The target is a bacterial PBP domain-containing protein. Its site combines short helices with neighbouring loops, presenting hydrophobic side chains among charged ones.

Target sequence: MNKTTFYLTVGLMLSLTFLYSCGKRKAKDGRTDTPTSGTIKFASDESFSPIIEEEIQTYQYRFPHTHLLPIYTDDNTGMQLLLDQKVNLFFTSHVLKKGEDALLRTKGPIPSVFPIAYDGVAFIVNRSNVDTCITVNDIKRLLKGEVTRWEQIFSKSDKGDIEVVFDNKASATLHYVVDSILEGKNIKSNNIVAAKNSKAVIDYVDKTPNAIGVIGSNWLNDRRDTTNTTFKKNIKVMSISSATIASPSNSWQPYQAYLLDGRYPFVRTIYAIVADPHKALPWAFANFITGPVGQMIIFKAGLLPYRGEINIREVKVKTK

Starting binder, three helices in 64 residues: MSEERRRRIKRFRELMKVFQELVRERYKGEVNKEWRKRASKLADEMVKLFKRGERQFEEEEKEE

Predicted complex (target, then binder):
């Protein structure tokens, strides 16, 4: 290769590199978003919507040219949207399975999994229910259909048939129960209701004396308490005991301090899964959530932040 | 009532500093016997605040 051919070849390669790195051109997938501008859709299991909405509002306030449009759905549908590259960000409570990871890598983007928070999987009952301390074992028994009436657990109960209420058949909440509480065994209760979504679980339990609802703890805070250390009063949150016999002294509700010290047994990790060929808005939002401001939002919501990097500079919190 | 609420919020803020330290230590993998003891003590103190908060809001509902 003579000098002239070498310089022409190098110049051409440098020009091509410059064109790929400098232009604001529309990607083949139609993406024009940047870390601080543009519009994306992303998926989340609906059970995380209270915390995800707070993160969205804060991000868009800080970067007012961004539009983060959540698709709140079930866990199976959200994962399929990610695998099909219809979204590049998905909030869920499990990591990628080997097959899912391999599929994403085959189709394009190398996935990143960001743990962002821990929440509790809570059990709620009607306000008329006086039996509010229950063992882990009795939770398993009622979910497996080994007991079907409340008096088989609480001998003086007048609530009759146990009615188990979930948000939907494919939720992150249901998946946690099957995978973590029942260790892969199916739910076999005779009397299972899919209420549609997490808000509807609360409404159903509020109306139904014999119901036990399964719900993420981030739905349960009383909005009057700016410290987020008290629960709603229109339902009762069960206290869970790891002992053989439950009592008020050995049973715990899913408060953030009990998630931290391990007294509350039903803890799940919330993940942001990013599968994006661009380092743009999906990545930037997930990264924000793991940073000081994003973790402070999780902390103030009464959940357990995954990282200890909390923004101590106080952001003035609305009191209304 | 207002003074009691201010005391509760002040105590909460004090406990949240300890909470932040414990979260940071856990993230770094520094969970040992001493960490567990401090976490348990924090949780006991926060239960006291939960009970005070519940009484305050019940009293406010009765006055409404």
């Amino acid at each position: 290769m003579n000098k002239t051919t070498f310089y022409l070849t190098v110049g051409l390669m440098l020009s091509l590199t410059f064109l790929y790195s400098c232009g604001k051109r529309k990607a083949k997938d139609g993406r024009t978003d940047t870390p601080t501008s543009g519009t994306i859709k992303f998926a989340s299991d609906e059970s995380f919507s209270p915390i995800i909405e707070e993160e969205i509002q804060t991000y868009q306030y800080r970067f007012p040219h961004t539009h983060l449009l959540p698709i709140y759905t079930d866990d199976n549908t959200g994962m399929q949207l990610l695998l099909d590259q219809k979204v590049n960000l998905f909030f869920t409570s499990h990591v990628l399975k080997k097959g899912e990871d391999a599929l994403l890598r085959t189709k394009g983007p190398i996935p990143s999994v960001f743990p962002i928070a821990y929440d509790g999987v809570a059990f709620i009952v009607n306000r008329s229910n006086v039996d509010t301390c229950i063992t882990v074992n009795d939770i398993k028994r009622l979910l497996k259909g080994e007991v079907t009436r409340w008096e088989q657990i609480f001998s003086k109960s007048d609530k009759g048939d146990i009615e188990v209420v979930f948000d939907n058949k494919a939720s992150a909440t249901l998946h946690y129960v099957v995978d973590s509480i029942l260790e892969g065994k199916n739910i076999k209760s005779n009397n299972i209701v899919a209420a549609k979504n997490s808000k509807a679980v609360i409404d159903y339990v509020d109306k139904t004396p014999n119901a036990i609802g399964v719900i993420g703890s981030n739905w349960l805070n009383d909005r009057r308490d700016t410290t987020n250390t008290t629960f709603k009063k229109n339902i009762k949150v069960m206290s869970i005991s790891s002992a053989t016999i439950a009592s008020p002294s050995n049973s715990w509700q899913p408060y953030q301090a009990y998630l931290l010290d391990g007294r509350y047994p039903f803890v799940r990790t919330i993940y942001a899964i990013v599968a994006d060929p661009h380092k743009a808005l999906p990545w930037a939002f997930a990264n924000f959530i793991t940073g000081p401001v994003g973790q402070m939002i999780i902390f103030k919501a009464g959940l357990l932040p995954y990282r200890g990097e909390i923004n101590i500079r106080e952001v003035k919190v609305k009191t209304k | 009532m207002s003074e009691e609420r201010r005391r509760r919020i002040k105590r909460f803020r004090e406990l949240m500093k300890v909470f932040q330290e414990l979260v940071r230590e856990r993230y770094k993998g520094e969970v040992n016997k001493e960490w567990r003891k401090r976490a348990s003590k924090l949780a006991d103190e926060m239960v006291k605040l939960f009970k005070r908060g519940e009484r305050q809001f019940e009293e406010e509902e009765k006055e409404e």

All structures and binding effects described here were computed, not measured in a laboratory. Residues numbered above 64 belong to the target, and lower numbers to the binder unless stated otherwise.

## Trial 1: A43L

A43L was predicted to weaken binding severely. Ala43, on the second helix, had rested against target Ala257 and Tyr258. With leucine, no reliable pose emerged, suggesting that this spot had little room beyond a methyl group.

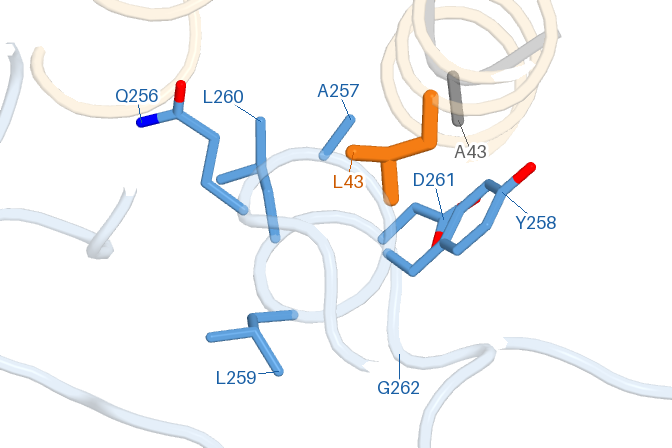
A43L laid onto the earlier pose near target Ala257 and Tyr258, with the old side chain gray, the new one orange and target residues blue. Only one of the repeated predictions is pictured each time, with dashes for its possible hydrogen bonds; a bond that most other predictions lack is treated as absent in the text.

## Trial 2: S40D/E54S/F57S

Together, S40D/E54S/F57S were predicted to impair binding greatly. Ser40 had hydrogen-bonded to Arg263, Glu54 had grazed the target, and Phe57 had lain against Arg224, Asp225 and Thr230. The variant could not be placed with confidence, so no single mutation could be blamed.

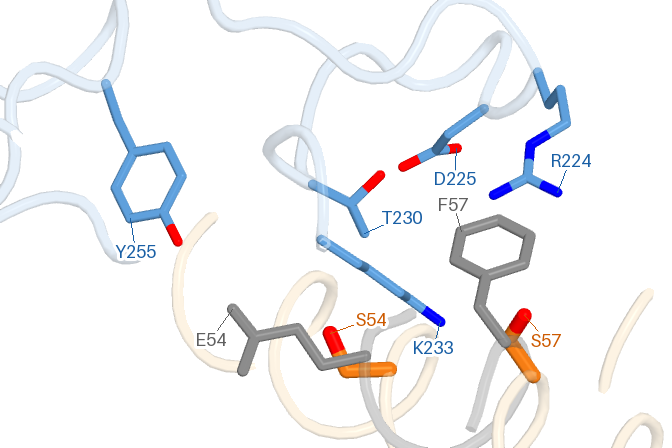
F57S and E54S with target Arg224, Asp225, Thr230, Lys233 and Tyr255.

## Trial 3: D44Y

D44Y was predicted to weaken binding sharply. Asp44 had formed a salt bridge with target Arg263, which a bulky, neutral tyrosine cannot reproduce. That loss may explain why the variant found no convincing pose.

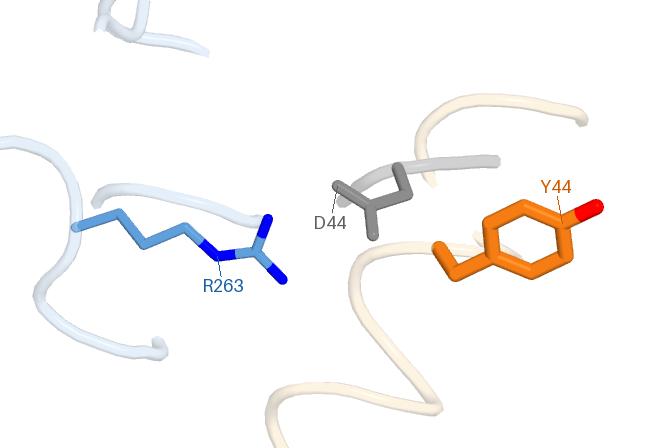
D44Y with target Arg263.

## Trial 4: K51P

K51P was predicted to strengthen binding greatly, and the variant replaced the start as the incumbent, or best design so far. Lys51, in the loop before the third helix, had lacked a steady partner, whereas proline sat against target Tyr255.

The binder also shifted: Ala43 reached Asp261 and Arg52 hydrogen-bonded to Asn221, while Arg8 and Glu61 lost their salt bridges. Proline restricts the backbone, so it may have favored a loop shape that fitted the site better.

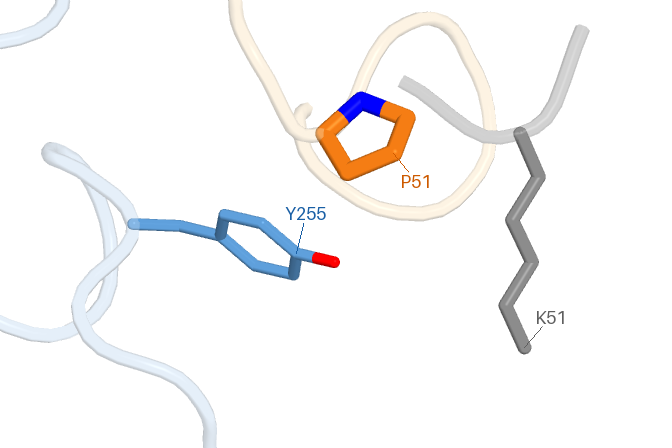
K51P with target Tyr255, the old binder laid onto the new pose.

## Trial 5: R26E

Against this new incumbent, R26E was predicted to impair binding. Arg26, on the first helix, had leaned on target Tyr118, but glutamate only brushed Leu260. Arginine's length and positive charge probably suited the aromatic ring better.

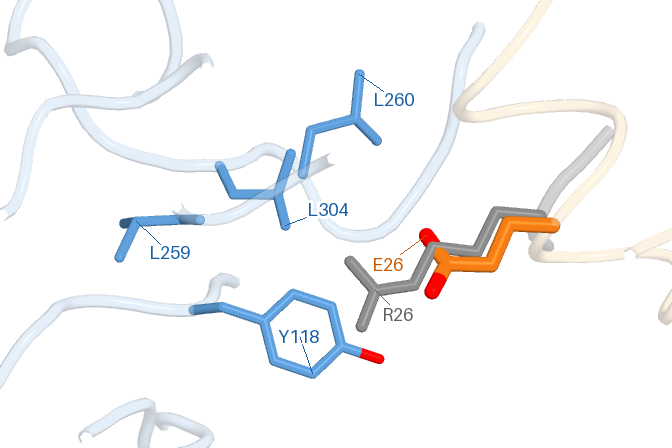
R26E with target Tyr118, Leu260 and Leu304.

## Trial 6: F19V

F19V was predicted to weaken binding substantially. From the first helix, Phe19 had spanned target Leu260, Phe299, Leu304, Pro305 and Ile310. Valine retained only Phe299 and, although hydrophobic, seemed too small to cover this patch.

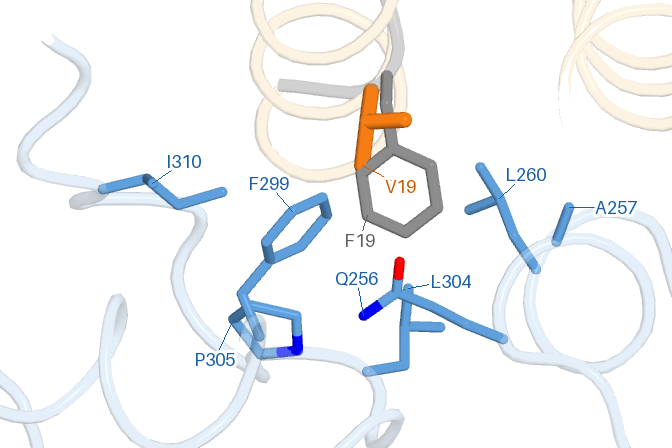
F19V with target Leu260, Phe299, Leu304, Pro305 and Ile310.

## Trial 7: Q20F/S40W/E54G

The combination Q20F/S40W/E54G was predicted to improve binding and was carried forward. Gln20 had hydrogen-bonded to the backbone of Gly308 and Ile310; phenylalanine instead met the nonpolar Met296, Phe299 and Pro305. Trp40 kept a backbone hydrogen bond to Arg263 and replaced serine's side-chain bond with packing.

At the start of the third helix, Gly54 gave up a salt bridge to Lys300 and made a backbone hydrogen bond to Gln256, while Arg55 engaged Lys300. Burying more hydrophobic surface plausibly helped, but the mutations' contributions were not separated.

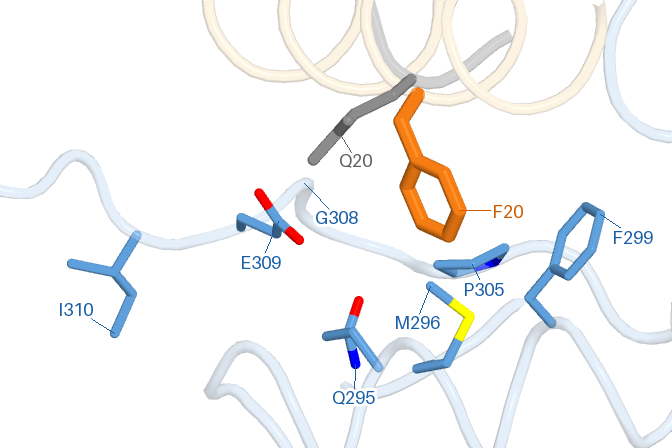
Q20F with target Met296, Phe299, Pro305, Gly308 and Ile310.

## Trial 8: Y27R/W40S/E63R

Predicted binding was essentially unchanged by Y27R/W40S/E63R, so the incumbent stayed. Arg27 kept tyrosine's contacts with Tyr306 and Arg307, and a new salt bridge to Glu309 perhaps offset repulsion from Arg307. Ser40 regained its side-chain hydrogen bond to Arg263, and position 63 still had no steady partner.

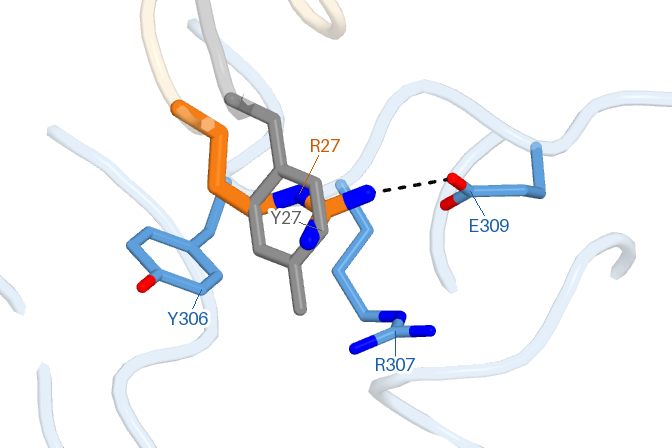
Y27R with target Tyr306, Arg307 and Glu309.

## Trial 9: A43F

A43F was predicted to impair binding severely. Alanine had nestled against target Ala257, Tyr258 and Asp261, but phenylalanine held no stable contact. The binder moved, losing contacts from Val23, Arg26 and Ala39. As with leucine, crowding was the likely cause.

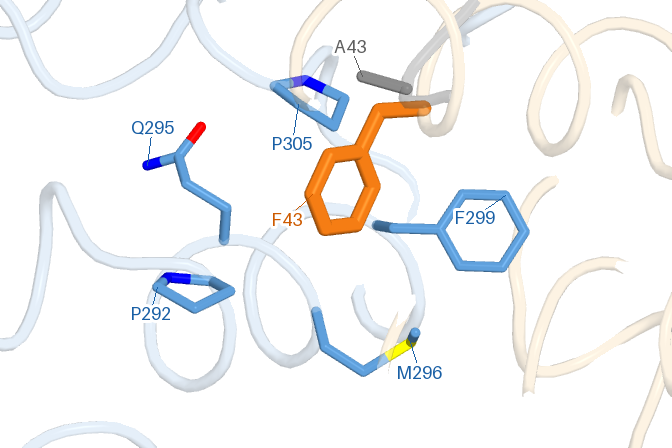
A43F with target Gln295, Met296 and Phe299, the old binder laid onto the new pose.

## Trial 10: V23S/R52E/G54E

V23S/R52E/G54E was predicted to weaken binding greatly. Val23 had pressed against Arg307 and Gly308, whereas serine only skimmed the surface. Glu52 exchanged arginine's contacts with Asn221 and Phe231 for a salt bridge to Lys232. Glu54 touched Phe299 and Lys300 but lacked glycine's bond to Gln256. The new contacts apparently failed to offset the combined losses.

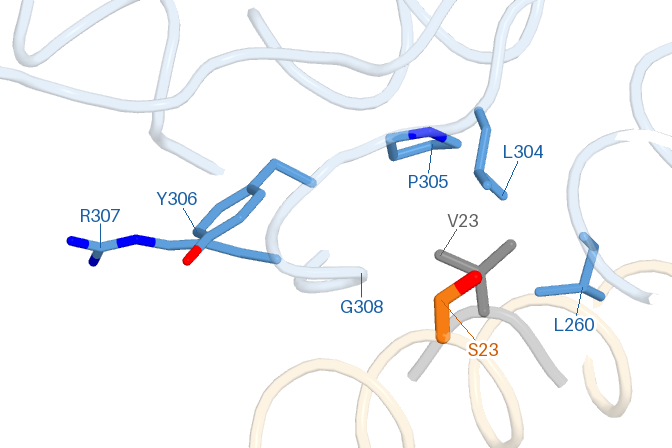
V23S with target Leu260, Leu304, Arg307 and Gly308.

## Trial 11: Y27R

Alone, Y27R left predicted binding about the same and was not kept. Arginine still lay against Tyr306, close to the positive Arg307, this time without a bridge to Glu309. The similar result in trial 8 suggested that adding W40S and E63R had mattered little.

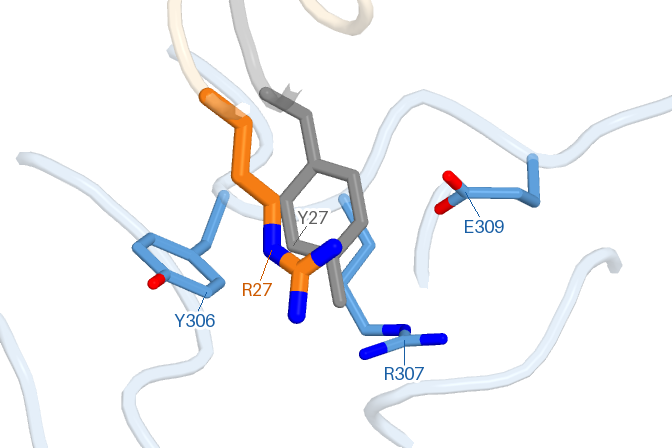
Y27R near target Tyr306, Arg307 and Glu309.

## Trial 12: Y27M/G53P/K62R

The mutations Y27M/G53P/K62R were predicted to impair binding. Met27 preserved the contacts with Tyr306 and Arg307, and Arg62, like lysine, sat near the positive Arg223. Pro53 lay against Gln256 and Phe299, where glycine had made little contact. However, Gly54 switched its hydrogen bond from Gln256 to Lys300, and Arg55 lost its salt bridge to the target's Glu54. Proline may have distorted the loop, though it was not tested alone.

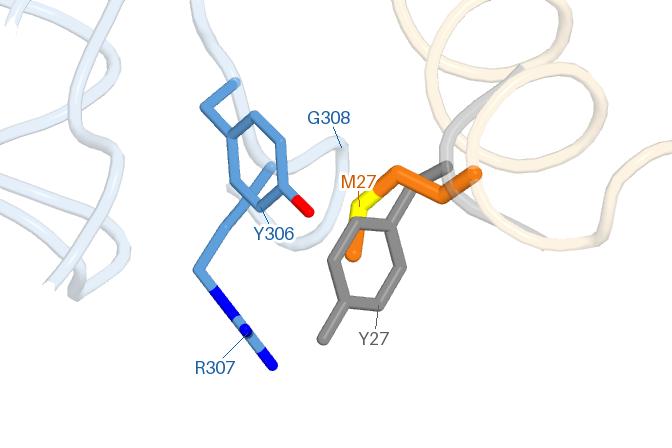
Y27M with target Tyr306, Arg307 and Gly308.

## Trial 13: F19G/F20L/R55W

F19G/F20L/R55W was predicted to weaken binding sharply. Gly19 left the hydrophobic patch almost untouched, and in a shifted pose Leu20 met Ile310 and Ile312 instead of Met296, Phe299 and Pro305. Trp55 still touched Asn221 but lacked arginine's salt bridge and hydrogen bonds. Given trial 6, removing Phe19 probably contributed.

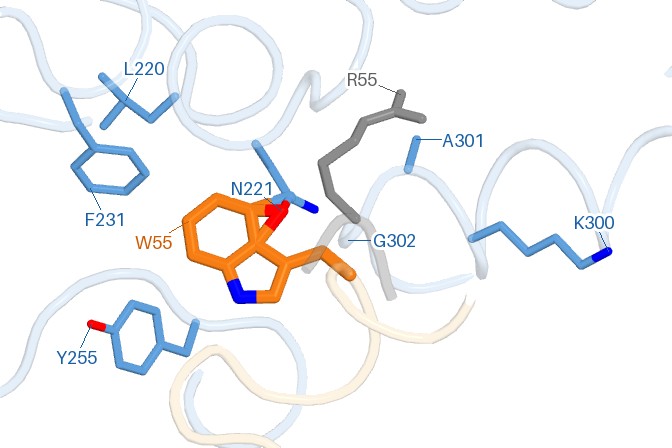
R55W with target Asn221, Phe231 and Lys300.

## Trial 14: M16K/R26F/P51W

Combined, M16K/R26F/P51W were predicted to impair binding heavily. Lys16 kept methionine's contact with Phe299 but lost Met296, and Phe26 scarcely reached arginine's partner, Tyr118. Trp51 still touched Tyr255, without proline's rigidity. Charge on a nonpolar surface, lost packing or a looser loop could each have played a part.

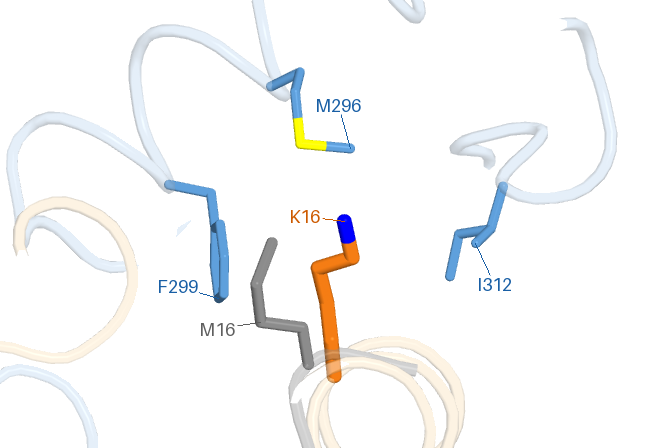
M16K with target Met296, Phe299 and Ile312.

## Trial 15: Y27K/W40S/R52K

With Y27K/W40S/R52K, predicted binding hardly changed, and the incumbent remained. Lys27 held on to Tyr306 and Arg307, and Ser40 again hydrogen-bonded to Arg263. Lys52 lost arginine's bond to Asn221 and its contact with Phe231. Either these were dispensable, or new contacts from Met16 and Lys17 to Ile312 may have compensated.

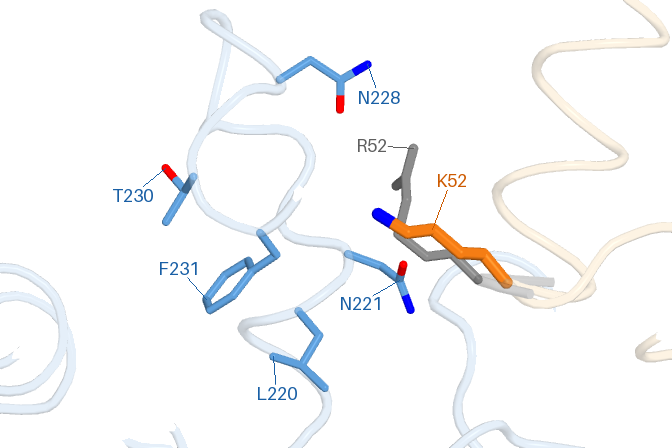
R52K with target Leu220, Asn221 and Phe231.

## What this target wants

The best design came from trial 7. Carrying Q20F/S40W/K51P/E54G, it was predicted to bind far more strongly than the start.

Its sequence: MSEERRRRIKRFRELMKVFFELVRERYKGEVNKEWRKRAWKLADEMVKLFPRGGRQFEEEEKEE

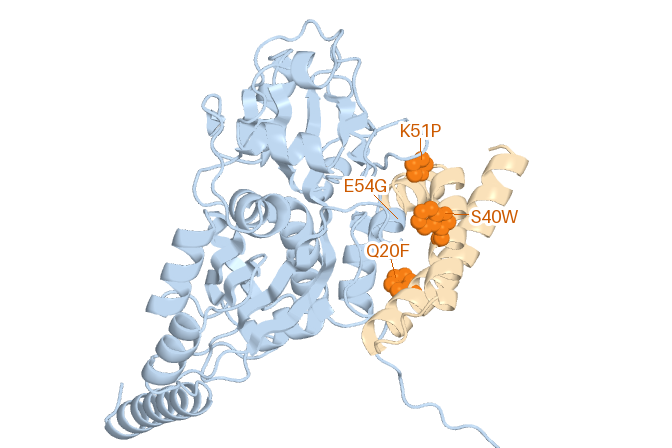
The whole final complex, with the target pale blue, the binder pale orange and side chains that differ from the start as orange spheres.

The predictions favor a hydrophobic first helix over target Leu260, Met296, Phe299 and Pro305. A large ring at binder position 19 has the clearest support, while Met16, Phe20 and Val23 were changed only in combinations. They also favor arginine at 26 against Tyr118, a small residue at 43, an acid at 44 facing Arg263, and proline at 51 beside Tyr255. Gly54 and Arg55 supply modelled hydrogen bonds nearby.

Position 27 appears to accept tyrosine or a long basic side chain, and position 40 serine or tryptophan. The changes to avoid, by these predictions, are adding bulk at 43, shrinking 19, reversing the charge at 26 and giving up the salt bridge at 44.